The binder covered a mostly helical patch on a dual specificity protein phosphatase family protein from an unclassified Leptolyngbya. On this surface, a tryptophan, a histidine and several aliphatic side chains lay among charged residues. The binder was a helical miniprotein of 89 residues. Every structure and binding outcome described here was computed, and none was measured.

Target sequence: MAWLLPGLLAFGSLPREGDSQRFHQLGIRSVLTLCAAQEGDIPADMPQQFDWLRVMLPDSRYAARPDATQMARAVCFIHTQVSQKTPVYVHCLAGIERSPAVCIAYLCCHQDLELWEAIHQVKQVRPQVLLTEVQLQAIRQLIP

Starting binder: SREERIRRLRREISDELYYAMRALDAERIAELFEKMAETEKSPRDFRRKFERLKDFLRSQAATPEQRREFERQIRRMRRELRRFERRHR

Computed backbone of the complex, before any changes:
Amino acid sequence: MAWLLPGLLAFGSLPREGDSQRFHQLGIRSVLTLCAAQEGDIPADMPQQFDWLRVMLPDSRYAARPDATQMARAVCFIHTQVSQKTPVYVHCLAGIERSPAVCIAYLCCHQDLELWEAIHQVKQVRPQVLLTEVQLQAIRQLIP
Amino acid sequence: SREERIRRLRREISDELYYAMRALDAERIAELFEKMAETEKSPRDFRRKFERLKDFLRSQAATPEQRREFERQIRRMRRELRRFERRHR
């Protein structure tokens, strides 16, 4: 887990059993899940204990371009939570491609950062982040 | 239109800057920062971008030779920033 906006926006890997209690202790109150249910189970209590949304984005292994509507839904969920001061955790499976890509898009759309700035900020808190060209293109489609 | 041309140029600079940073190409970074002055409207924002590029280059220098080269390009960018701030006083 890496805090991109301290106390408001974090991102990382698939939650494990017991993470619902840990997330509450860290102040997290909402969760955005970017991976498919078939990729791995989230804690069963998480959808009831958090303001929870699934926005399924393709795994980079399949080289599929993220749908612009799904990217916009993901970014919109983050913006809603941050605007309400509701701390949000954004995750995929490994937390190195899909969740960072959505966070970068959020920064560009709602924090007035240019693409290179947003990428640099995300890599500062999670150096393992690796963006694919298809993900970069999906982000560019959301920036005016 | 002029607005569309400026928007397109900003996007191109941002894309090229990302790749120049990945390559640690300090001369190209400085060139792109100078071009950025043509599309930048805010001295505050331009200074913020300078500080980020400076901190990035200093964090990536692994050898004394790289540090010397990166500092040369940082000085080049700082001159452009000061020129920009004078024009937007």

The binder's first and third helices formed the starting interface. Its Leu17, Met21 and Leu53 gathered around the target's Trp116, while its Asp15, Arg48, Lys49 and Arg52 made salt bridges. Each round altered the baseline, meaning the best design up to that point. Changes always refer to binder residues.

The first round tried Lys41→Arg. The variant's predicted grip on the target was no tighter or looser than before. This loop position made no lasting contact with either side chain, and the swap preserved its positive charge. The baseline stood.

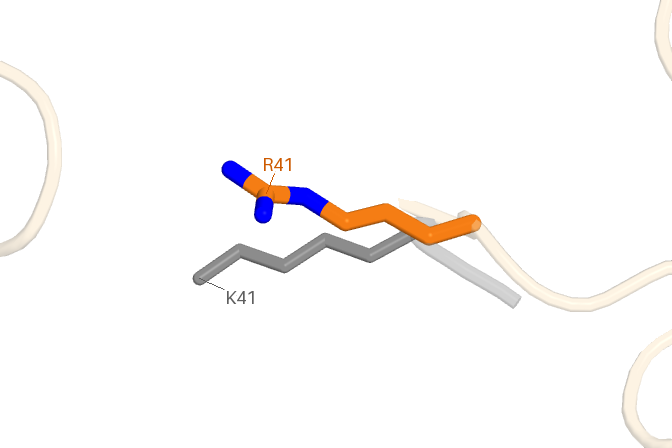
Lys41→Arg, with no target residue near enough to draw; in the close-ups, the old side chain is gray, the new one orange and target residues blue. Each close-up shows one of several predicted models, with close polar atoms joined by dashes; the text follows the consensus of the predictions, so the two can differ.

Next came Arg10→His/Tyr18→His, both in the first helix. The takeaway was that predicted binding held steady. His10 hydrogen-bonded to the target's Glu114, which the arginine had only grazed, and His18 lay against the target's Ile119 and Leu136 as the tyrosine had. A smaller ring seemed able to cover that nonpolar spot, although the paired changes could have offset each other. Neither was kept.

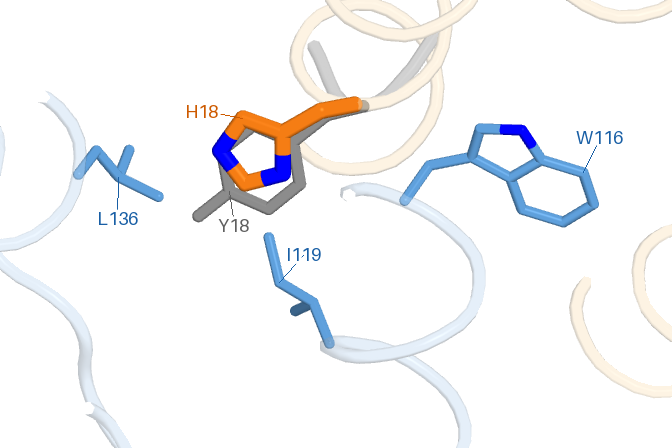
Tyr18→His beside the target's Trp116, Ile119 and Leu136.

According to the prediction, Arg22→Lys/Leu53→Asp made the binder far worse at holding the target. The variant could not be placed on the target reliably. Arg22, in the first helix, had only brushed the target's Glu133, whereas Leu53, in the third, had rested on Trp116. Putting a carboxylate against the tryptophan was the likelier problem, because burying a charge is costly, but this round did not separate the changes. Both were dropped.

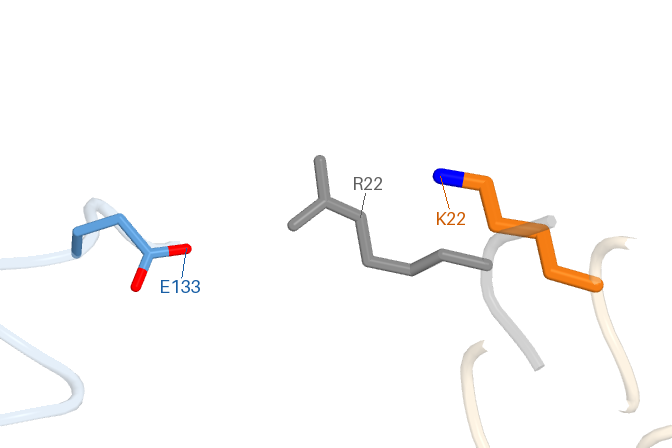
Arg22→Lys near the target's Glu133, with the variant overlaid on the baseline's pose.

In silico, Leu17→Phe lowered affinity for the target. The new ring on the first helix still met the target's Trp116, but the binder's Arg52 no longer did. The bulkier side chain may have disturbed the fit of its neighbours around the tryptophan. Leucine stayed.

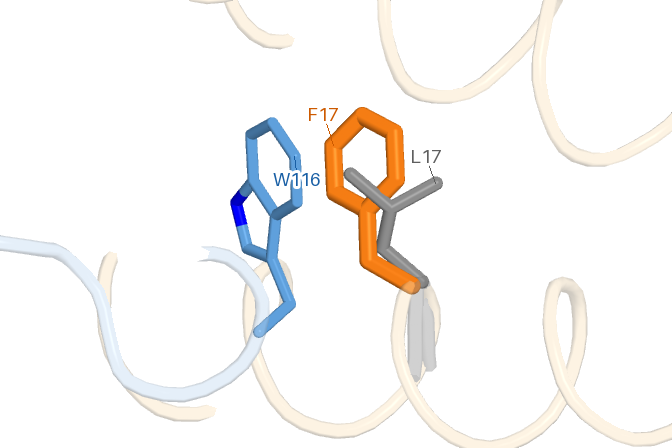
Leu17→Phe against the target's Trp116.

The Leu9→Glu/Arg78→Glu variant had a tighter predicted grip than the baseline. These positions, in the first and fourth helices, made no persistent target contact before or after. Elsewhere, the binder's Arg52 gained a hydrogen bond to the target's Gln121, but that bond had also appeared with Arg10→His/Tyr18→His without a net benefit. The contacts therefore left the gain unexplained, and neither change could be credited alone. The pair entered the baseline.

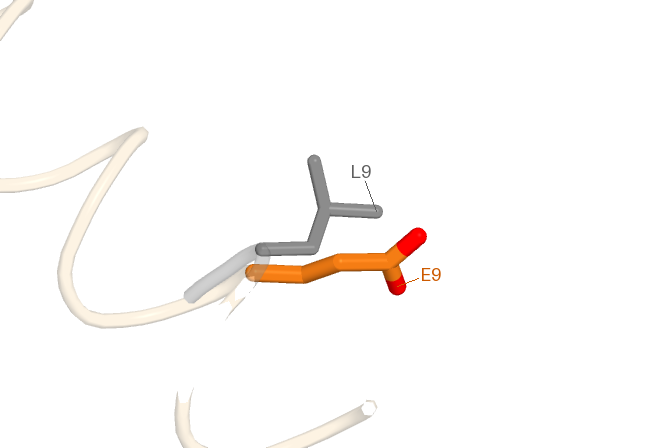
Leu9→Glu, with no target residue within drawing range.

For Arg22→Glu, the takeaway was that modelled binding improved. In the updated baseline, Arg22 had formed a salt bridge with the target's Glu133. Glutamate switched partners and paired with the target's Lys123. With both an acid and a base within reach, this position could form a bridge with either charge, and the pairing with lysine apparently suited it better. Glu22 was carried forward.

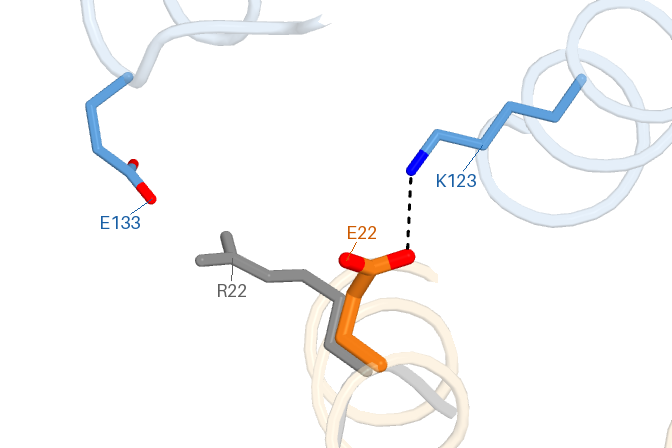
Arg22→Glu with the target's Lys123 and Glu133.

The following round tested Leu53→Ile, which was predicted to make the binder worse at holding the target. Isoleucine still touched the target's Trp116, but Met36, on the binder's second helix, lost its contact with that ring. Isoleucine has the same size as leucine but branches closer to the backbone, so shape probably mattered here as well as hydrophobicity. The change was discarded.

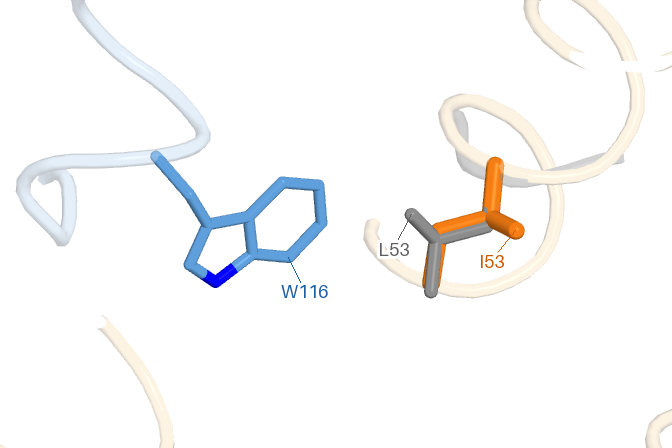
Leu53→Ile next to the target's Trp116.

Glu22→Arg/Leu53→Ile lowered affinity sharply in silico. Arg22 left the target's Lys123 for Glu133, and Ile53 remained on Trp116. The binder's Met21 also came away from the target's His120, and its Arg52 stopped packing against Glu117. Each substitution had already fared worse than its alternative in a single-change round, so the large drop plausibly combined two penalties. The baseline was retained.

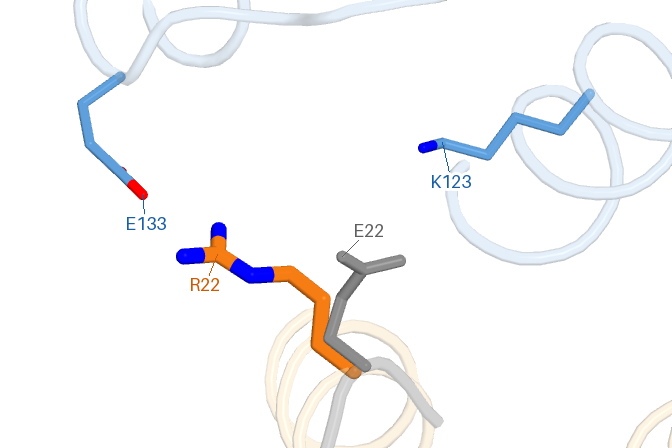
Glu22→Arg with the target's Lys123 and Glu133.

With Leu24→Gly, the computed grip was about as tight as before. Neither residue at this loop position engaged the target steadily, so removing the side chain took nothing direct from the interface. A new hydrogen bond from the binder's Arg52 to the backbone of the target's Glu117 brought no evident advantage. Leu24 was left in place.

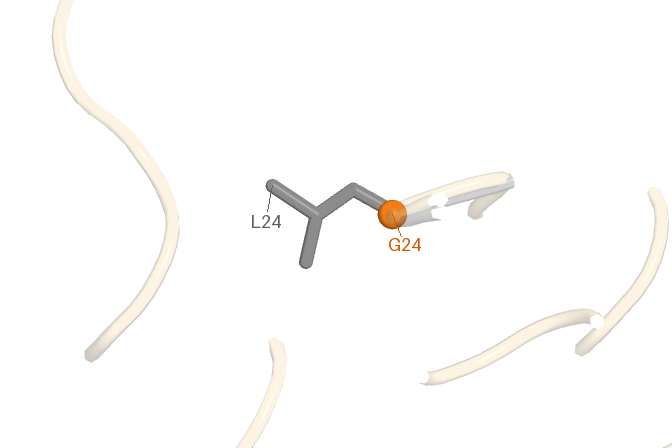
Leu24→Gly, with no target residue close enough to show.

The takeaway for Tyr18→Asp was that predicted binding deteriorated. Tyrosine had covered the target's Ile119 and Leu136, while aspartate only skimmed Trp116 and Ile119. Hydrogen bonds from the binder's Ser14 to the target's Leu115 backbone, and from its Tyr19 to Glu133, also disappeared. A short, charged side chain was probably a poor cover for the nonpolar surface that histidine had still reached. Tyrosine remained.

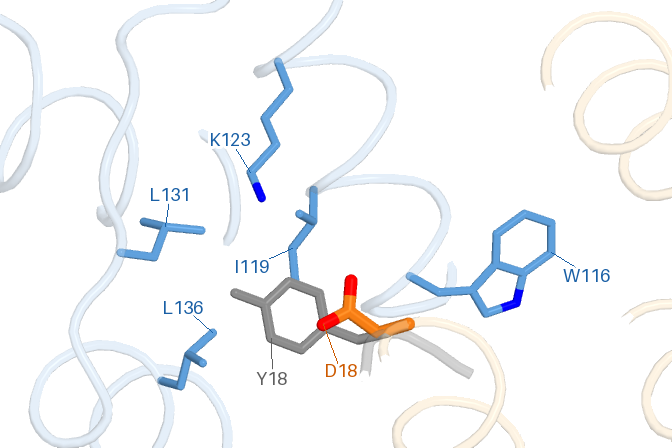
Tyr18→Asp among the target's Trp116, Ile119, Lys123, Leu131 and Leu136.

In the prediction, Ser14→Trp left the binder much less able to hold the target. From the first helix, the small serine had hydrogen-bonded to the backbone of the target's Leu115 and Trp116. With tryptophan there, no dependable bound arrangement emerged. Such a close approach to the backbone likely left no room for a large ring, and the serine's hydroxyl was gone too. The change was not adopted.

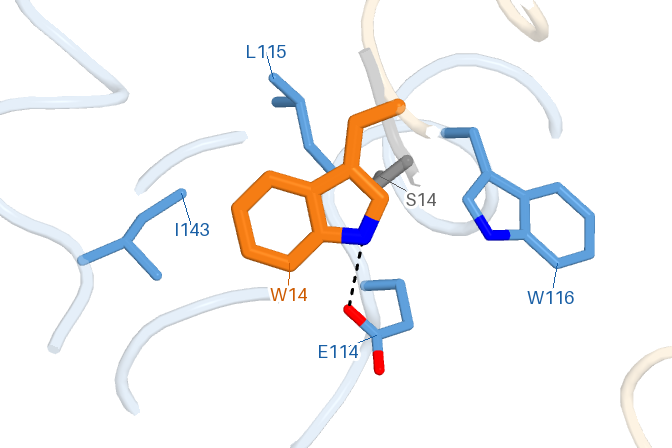
Ser14→Trp near the target's Glu114, Leu115, Trp116 and Ile143.

In silico, Asp15→Glu/Leu53→Phe reduced affinity by a wide margin. Asp15, in the first helix, had formed a salt bridge with the target's Arg140, and Leu53 had lain against Trp116. The variant's position on the target was too uncertain for new contacts to be read. Both changes preserved general chemistry while adding size, which suggested a close fit at one site or both. Neither went forward.

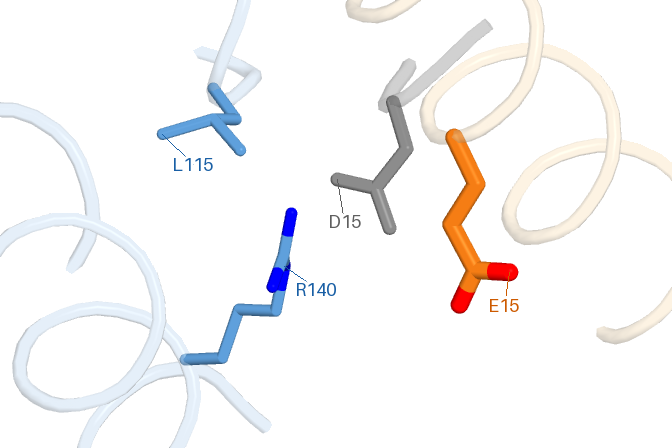
Asp15→Glu alongside the target's Leu115 and Arg140.

The Arg11→Val variant's modelled grip was looser than the baseline's. Arginine had stretched from the first helix to hydrogen-bond with the backbone of the target's Pro144. Valine, short and without a side-chain donor, made no regular contact, and the binder's Met36 also slipped off Trp116. The long polar side chain seemed useful at this edge of the site, and it was retained.

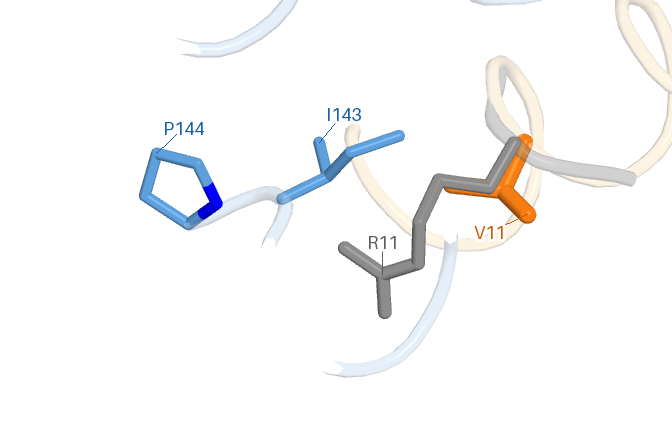
Arg11→Val near the target's Ile143 and Pro144.

For Tyr18→Ile/Phe56→Ile, the computed takeaway was that binding held steady. Ile18 kept the target's Ile119 and exchanged Leu136 for Leu115 and Trp116. On the third helix, Ile56 met the target's His120 as phenylalanine had. The binder lost Ser14's bond to Leu115, Met21's contact with His120 and Glu22's bridge to Lys123, and its Asp45 came near the like-charged Asp112 of the target. The new nonpolar packing may have compensated, suggesting that neither position strictly needed a ring. The baseline did not change.

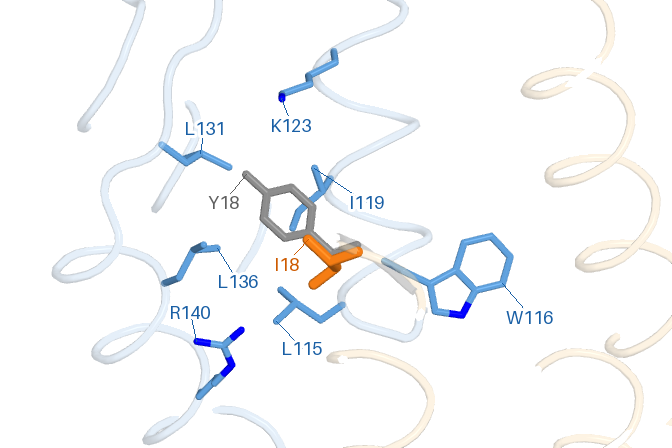
Tyr18→Ile amid the target's Leu115, Trp116, Ile119, Lys123, Leu131, Leu136 and Arg140.

Glu22→Tyr, according to the prediction, weakened the binder's hold on the target. The salt bridge with the target's Lys123 vanished, and tyrosine found no stable partner in its place. Together with the arginine comparison, this pointed to a preference for negative charge here, although the preceding round had lost the same bridge at no net cost. Glutamate stayed.

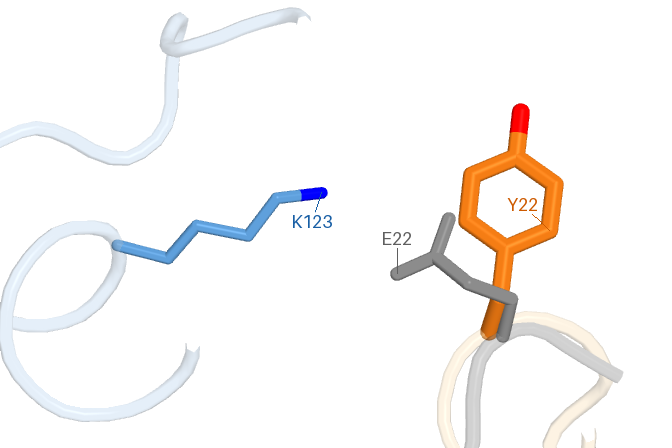
Glu22→Tyr beside the target's Lys123.

In silico, Arg52→Ile raised affinity for the target. On the third helix, arginine had packed against the target's Trp116 and Glu117, formed a salt bridge with Glu117 and hydrogen-bonded to Gln121. Isoleucine gave up those polar links and settled against Trp116 and His120. The binder's Glu40 also ceased to sit near the target's like-charged Glu114. Nonpolar contact with the two rings was probably worth more than the lost bonds, especially as the binder's Arg48 still paired with Glu117. The change joined the baseline.

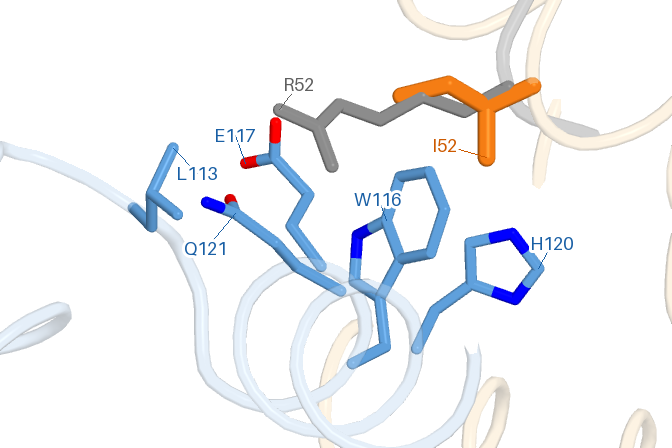
Arg52→Ile with the target's Leu113, Trp116, Glu117, His120 and Gln121.

The best design overall thus carried Leu9→Glu/Arg22→Glu/Arg52→Ile/Arg78→Glu. It was predicted to bind far better than the starting binder, and its interface was modelled with confidence.

Final binder: SREERIRRERREISDELYYAMEALDAERIAELFEKMAETEKSPRDFRRKFEILKDFLRSQAATPEQRREFERQIRRMERELRRFERRHR

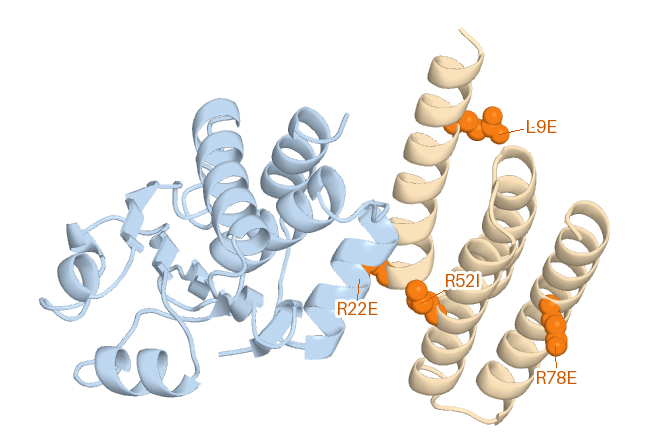
The whole final complex, with the target pale blue, the binder pale orange and side chains that differ from the start shown as orange spheres.

The predictions favored a closely fitted nonpolar cover over the target's Trp116 and His120, supplied by the binder's Leu17, Met21, Met36, Ile52, Leu53 and Phe56. Leucine was preferred to phenylalanine at 17 and to isoleucine at 53, while isoleucine beat arginine at 52. Position 18 appeared to need an uncharged side chain large enough to pack against the target's Ile119.

Around that core, the favored design had a small serine at 14 against the target's backbone, a long donor at 11 reaching Pro144, and an acid at 22 facing Lys123. Its Asp15 paired with the target's Arg140, Arg10 and Lys49 with Glu114, and Arg48 with Glu117, while Tyr19 hydrogen-bonded to Glu133 and Arg140, though these links were not tested singly. The glutamates at 9 and 78 helped as a pair for no clear reason. The predictions argued against bulk at 14, aspartate at 18, a short nonpolar residue at 11, arginine or tyrosine at 22, and replacing the leucines that fitted against Trp116.